User: The target is a glutaredoxin domain-containing protein from Litoreibacter. How does this 80-residue minibinder sit against it?

Target: MSDEIEEYLSDIFSEHRVVLFINGPVQSPADAESMMARDILAALKIDFHPVDVSSDPRILPAVQERSDWQQLAQLFIDGQFICDSFNLTPALKTKQLDKILKDKKIPFDEAVAQQFRDMNP

Starting design: SELERQIREVEREIRRAKREYEREFAKLKEIRQEPVSSISDKLEKARKKAEVEEEIARIRQELERLYERLYKLKYALSQQ

Predicted structure:
């Protein structure tokens, strides 16, 4: 893995506590998993920095190495891989995501989180 | 504890299911790259793609169920 791409990722993680790696631009993600992750974080009013992995072909392999997972979207908090497209919804449904965000003192809309759980028992 | 054993078992199931997902996704990528020279080739490619996409959907649903089970077990453990 090149020093340049690792420095880029390190800078991103140092500048932004919550980073979401997606396929395509945040305004128009290229797959359903990226759109769903974006929509959940946005609905929860989580301040996140989107990174479009298609913008530089070196990004995706570097992200995959850090997470040991191949598929997008991938949510990182404080440089740690937290959720992928399979566990984000379960984490929200079971309040595991609430716990992580509260433990790290990251603001989110708790009322919307509860509305999600009320609609998805 | 029994909860910790169940958590480890679910985590193993998740890793297995993720490996299965990766294998199916690799099949989908290869199918997308197959050359098409006829209507018959187009139809066969579409049929193969549909079969793999169906399997991917099944594995995705299993992974979501496994993660819900995992997080419920972790919550139960935190209450002890």
């Amino acid at each position: 893995m090149s020093d340049e791409i690792e420095e880029y990722l390190s800078d991103i993680f140092s500048e932004h506590r919550v980073v979401l790696f997606i396929n395509g631009p945040v305004q128009s993600p290229a797959d359903a998993e990226s759109m769903m992750a974006r929509d959940i974080l946005a609905a929860l009013k989580i301040d996140f920095h989107p990174v479009d992995v298609s913008s530089d072909p070196r990004i995706l392999p570097a992200v995959q190495e850090r997470s040991d997972w191949q598929q997008l979207a991938q949510l990182f908090i404080d440089g740690q891989f937290i959720c992928d497209s399979f566990n984000l919804t379960p984490a929200l449904k079971t309040k595991q995501l609430d716990k992580i965000l509260k433990d790290k003192k990251i603001p989110f809309d708790e009322a919307v989180a509860q509305q999600f759980r009320d609609m998805n028992p | 504890s029994e909860l910790e054993r169940q958590i480890r078992e679910v985590e193993r199931e998740i890793r297995r299911a993720k490996r299965e997902y990766e294998r199916e996704f690799a099949k989908l990528k290869e199918i997308r790259q197959e050359p098409v020279s006829s209507i018959s080739d187009k139809l066969e490619k579409a049929r193969k793609k549909a079969e793999v996409e169906e399997e991917i959907a099944r594995i995705r649903q299993e992974l979501e169920r496994l993660y819900e089970r995992l997080y419920k077990l972790k919550y139960a453990l935190s209450q002890q």

Model: It presents two helices. On the first, K18, Y21, E22 and F25 face the target's loop residues W69, Q71 and F86, and K18 forms a salt bridge with target D84. On the second, L63, E64, Y67 and Y71 run from the target's F86 along its N87 to Q96 stretch, while R60 and E68 form salt bridges with target E33 and K93. All structures and binding changes here are computational predictions, not observations.

Each trial is compared with the template, the best design up to that point.

User: What does R60L+Y71V do?

Model: Predicted affinity falls sharply, and the model cannot place the binder reliably. Leucine cannot keep R60's salt bridge with target E33. Valine lacks the ring that Y71 lays against target N87, P90, A91, T94 and Q96, as well as its hydrogen bond to N87. Either loss could be responsible.

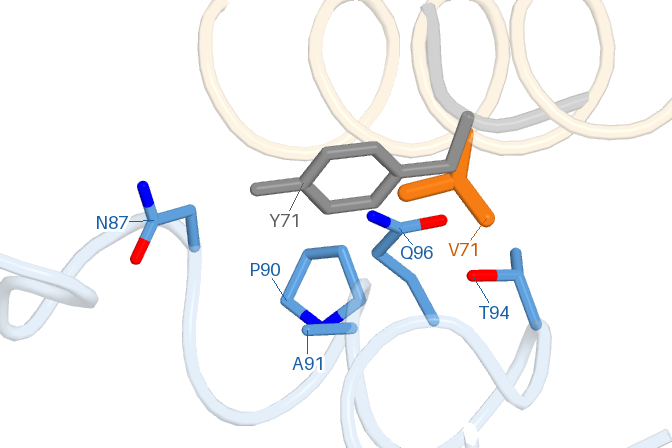
Y71V overlaid on the template's pose, with the old side chain gray, the new one orange, and target N87, P90, A91, T94 and Q96 blue. Each close-up shows one of several predicted models, with close polar atoms joined by dashes; only those that persist from model to model count as bonds in the text.

User: What about K74E?

Model: The modelled interaction gets stronger, and K74E enters the template. Neither side chain at this second-helix position holds a steady target contact, so contacts don't explain the gain. A negative charge may suit a target surface carrying K93 and K99.

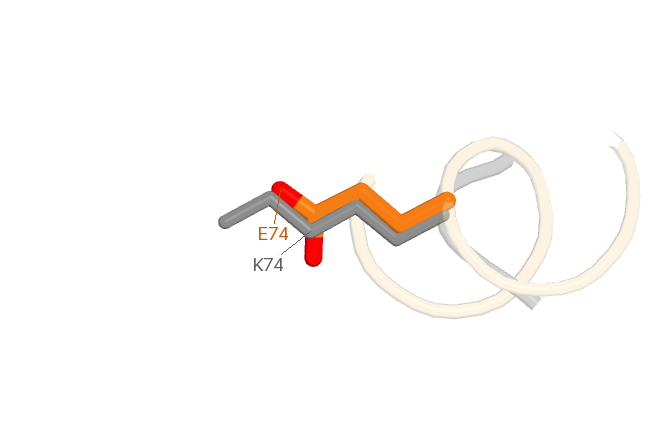
K74E, with no target residue close enough to draw.

User: How does Y21F+E64L fare?

Model: The modelled interaction gets much weaker, with no dependable pose. In the template, Y21 rests against target Q71 and F86, and E64 against target P90. Both substitutions remove polar groups that may suit partly exposed sites, but their effects cannot be separated.

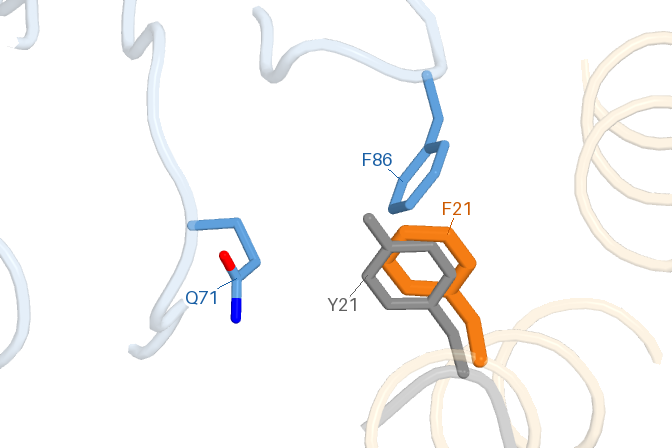
Y21F overlaid on the template's pose, near target Q71 and F86.

User: And Y67L?

Model: Predicted affinity falls steeply, and the binder's placement becomes uncertain. Y67 lies against target F86, N87 and P90, in the middle of the interface. Leucine is hydrophobic but shorter and not flat, so the site probably needs the broad surface of an aromatic ring.

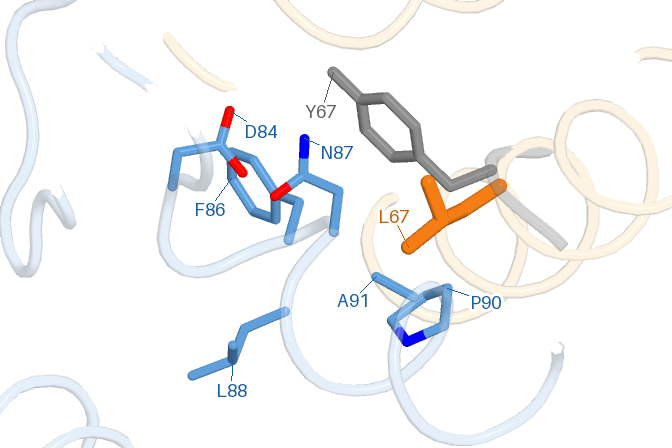
Y67L overlaid on the template's pose, with target residues including F86, N87 and P90.

User: What happens with E22Y+E68P?

Model: There is a large fall in predicted affinity, and no convincing complex emerges. The template's E22 touches target W69 and Q70 and hydrogen-bonds to target Q71, an arrangement a bulky tyrosine may not fit. Proline removes E68's salt bridge with target K93 and probably also disrupts the binder's second helix.

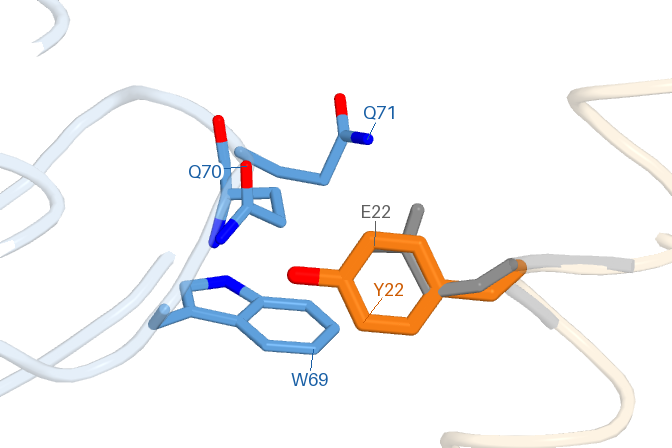
E22Y overlaid on the template's pose, beside target W69, Q70 and Q71.

User: What about E22L+E68D at the same positions?

Model: The modelled interaction is far weaker, again without a reliable pose. Leucine's side chain cannot make E22's hydrogen bond to target Q71. Aspartate keeps E68's charge but is one carbon shorter, and may not reach target K93. Either could account for the result.

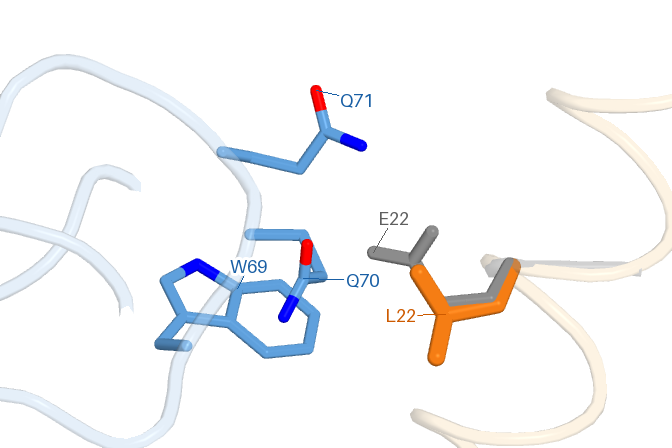
E22L overlaid on the template's pose, near target W69, Q70 and Q71.

User: What does Y75N do?

Model: Predicted affinity rises, so Y75N joins K74E in the template. The tyrosine, near the end of the second helix, has no lasting target contact. Asparagine hydrogen-bonds to the backbone of target T94 and to target K99. Its compact amide can both donate and accept hydrogen bonds, which likely suits this polar edge.

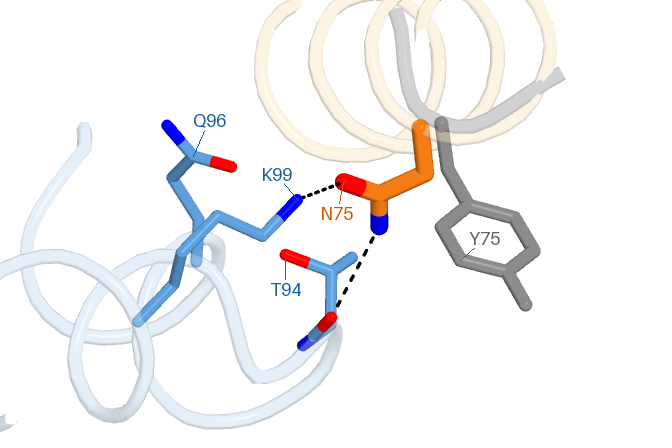
Y75N with target T94, Q96 and K99.

User: How about R60M+E68Y?

Model: The modelled interaction becomes much weaker, and the pose is left unresolved. Methionine resembles arginine's flexible stem but has no charge for target E33, while tyrosine cannot replace E68's charge at target K93. Losing the salt bridges together is a plausible cause.

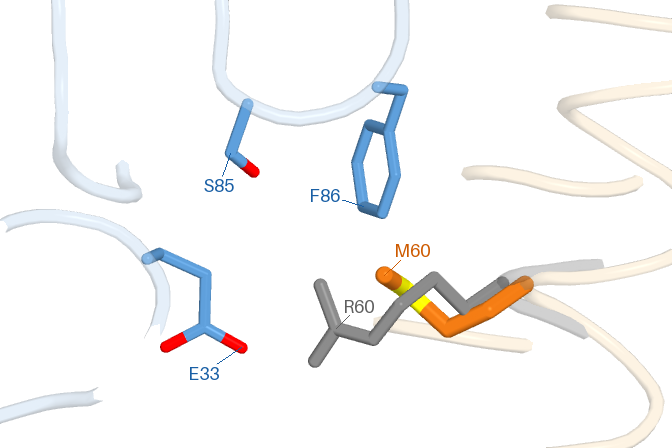
R60M overlaid on the template's pose, near target E33, S85 and F86.

User: And F25G+Y71H?

Model: Predicted affinity falls a long way, with no trustworthy placement. Glycine removes the ring that F25 sets against target Q71 and tends to loosen helices. At binder position 71, histidine offers a smaller, more polar ring that may cover target P90 and A91 less well. Neither effect is isolated.

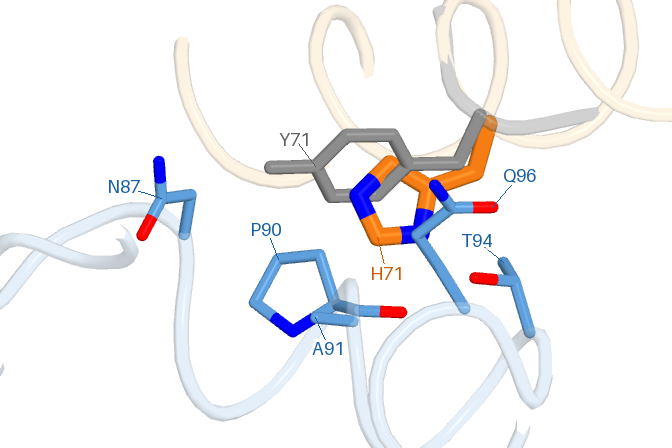
Y71H overlaid on the template's pose, with target N87, P90, A91, T94 and Q96.

User: What comes of E74S?

Model: The modelled interaction gets weaker, so the template keeps E74. That glutamate only grazes target Q96, and serine makes no steady contact. Elsewhere, binder K18 loses target F86, binder E64 loses target P90, and binder E22 loses its hydrogen bond to target Q71. Glutamate's advantage over both lysine and serine suggests an indirect benefit from its charge.

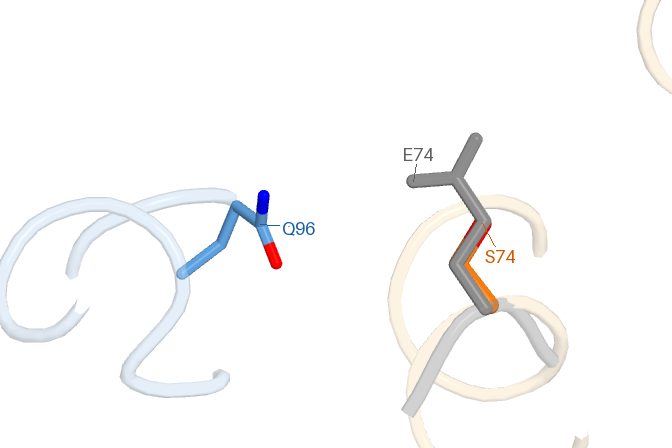
E74S beside target Q96.

User: What does I56L+Y71F do?

Model: Predicted affinity rises, and both substitutions go into the template. Binder position 56 has no steady target contact before or after. F71 keeps the packing against target N87, P90, A91, T94 and Q96 but gives up the hydrogen bond to N87, and binder N75 loses its bond to target K99.

The hydroxyl therefore seems dispensable here. Phenylalanine may suit the largely nonpolar patch, or leucine may steady the binder's helix, but neither can take sole credit.

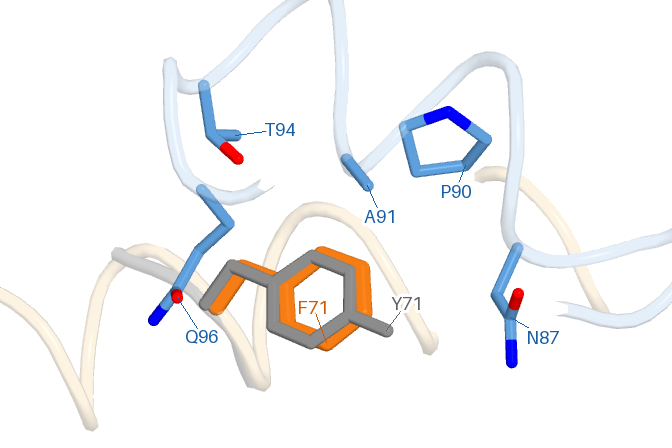
Y71F with target N87, P90, A91, T94 and Q96.

User: How does E22D+E64R turn out?

Model: The modelled interaction gets far weaker, and no pose is well supported. Aspartate may be too short to reproduce E22's contacts with target W69, Q70 and Q71. Arginine reverses the charge of E64, which lies against target P90, and might be repelled by target K93. Either or both could contribute.

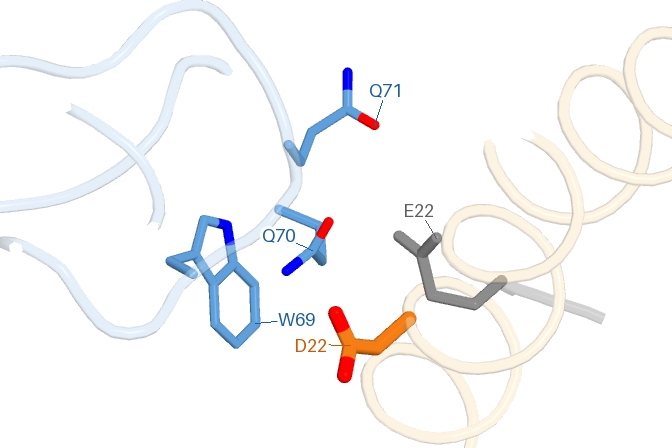
E22D near target W69, Q70 and Q71.

User: What about E54R?

Model: Predicted affinity is essentially unchanged, and the template stays as it is. Neither side chain at this second-helix position steadily touches the target, which is probably why reversing the charge is tolerated.

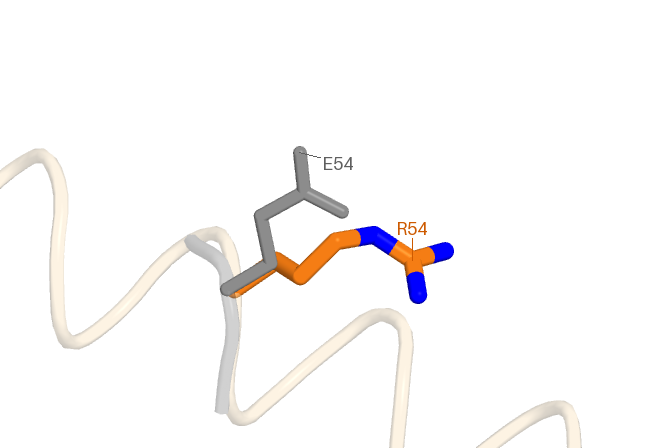
E54R, with no target residue near enough to show.

User: And F25Y?

Model: Predicted affinity falls sharply. The tyrosine still rests on target Q71, as phenylalanine does, but the neighbouring binder residue E22 loses its hydrogen bond to that glutamine. The added hydroxyl may disturb how they fit together, although the contacts only partly explain so large an effect.

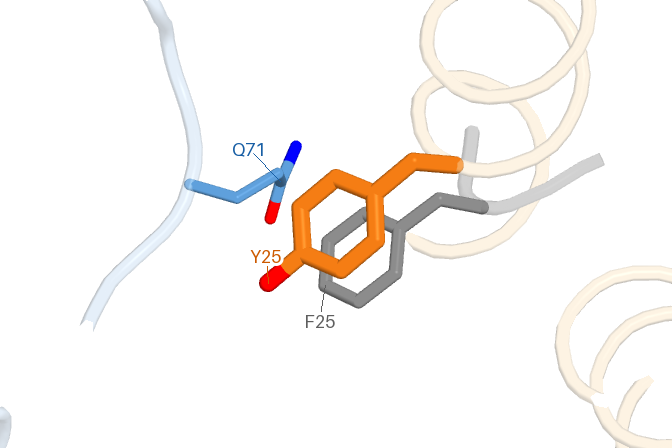
F25Y beside target Q71.

User: What happens with R60A?

Model: The modelled interaction gets weaker. Alanine still touches target F86, but the packing and salt bridge with target E33 disappear. Binder K18 also loses target F86, and binder E22 its hydrogen bond to target Q71. This single substitution suggests that arginine's reach and charge help seat the binder, consistent with the paired trials containing leucine or methionine here.

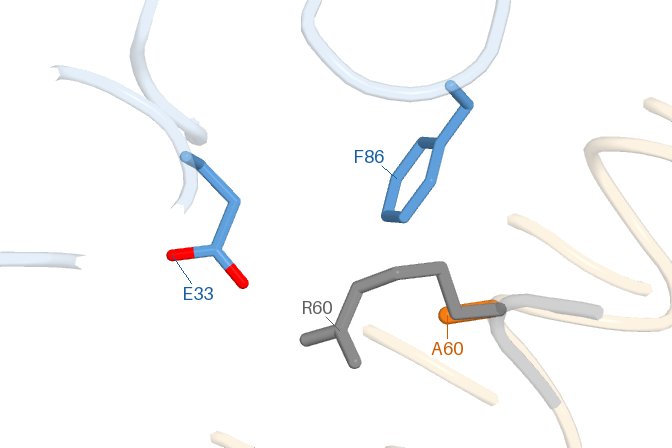
R60A with target E33 and F86.

User: How about K18E+E68A?

Model: Predicted affinity falls heavily, and the model settles on no reliable arrangement. The template's K18 lies along target W69 and F86 and pairs with target D84, which would probably repel a glutamate. Alanine also removes E68's salt bridge with target K93, so the loss cannot be assigned to one site.

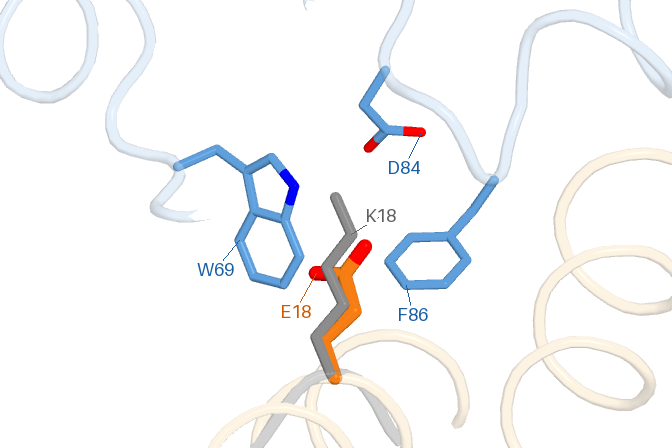
K18E overlaid on the template's pose, near target W69, D84 and F86.

User: What does E22F+F71Y do?

Model: The modelled interaction gets much weaker. Binder Y71 keeps the ring's packing and regains the hydrogen bond to target N87. Binder F22, however, touches only target Q70, losing W69 and the hydrogen bond to Q71, while binder K18 loses target F86. Since earlier templates accommodate tyrosine at 71, E22F is the likelier cause, though it is not tested alone.

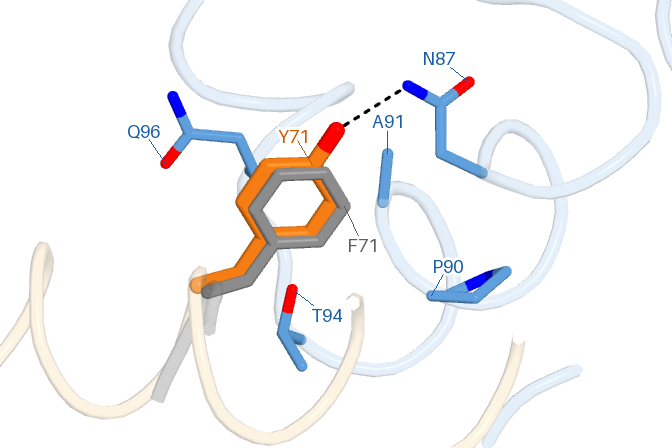
F71Y with target N87, P90, A91, T94 and Q96.

User: Which design comes out best overall?

Model: The one carrying I56L+Y71F+K74E+Y75N. Its predicted affinity is far higher than the starting design's, and its interface is modelled with confidence. Binder N75 now hydrogen-bonds to target Q96 as well as the backbone of target T94.

Final design: SELERQIREVEREIRRAKREYEREFAKLKEIRQEPVSSISDKLEKARKKAEVEEELARIRQELERLYERLFKLENALSQQ

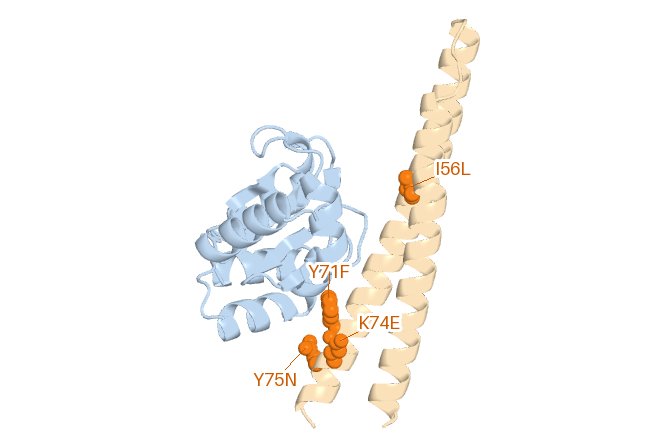
The whole final complex, with the target pale blue, the binder pale orange and the side chains that differ from the start as orange spheres.

User: What does this target want from a binder?

Model: The predictions favor an aromatic centre with well-placed polar groups around it. Binder Y67 covers target F86, N87 and P90, with Y21 and L63 also against F86. Binder F71 covers the target's N87 to Q96 patch, and F25 meets target Q71, where phenylalanine is preferred to tyrosine.

Around these, the predictions favor long charged side chains: binder R60 for target E33, K18 for target D84, E68 for target K93, and E22 to hydrogen-bond with target Q71. Of these, only R60 is tested alone, and the case for Y21 and E64 also rests on paired substitutions. At the binder's edge, asparagine at 75 supplies hydrogen bonds, and glutamate is favored at 74 despite little direct contact.

The changes to avoid, by these predictions, are shrinking the central rings, adding a hydroxyl at binder position 25, and neutralizing, reversing or shortening the charged partners. Proline and glycine within the contact helices are also likely to be poor choices.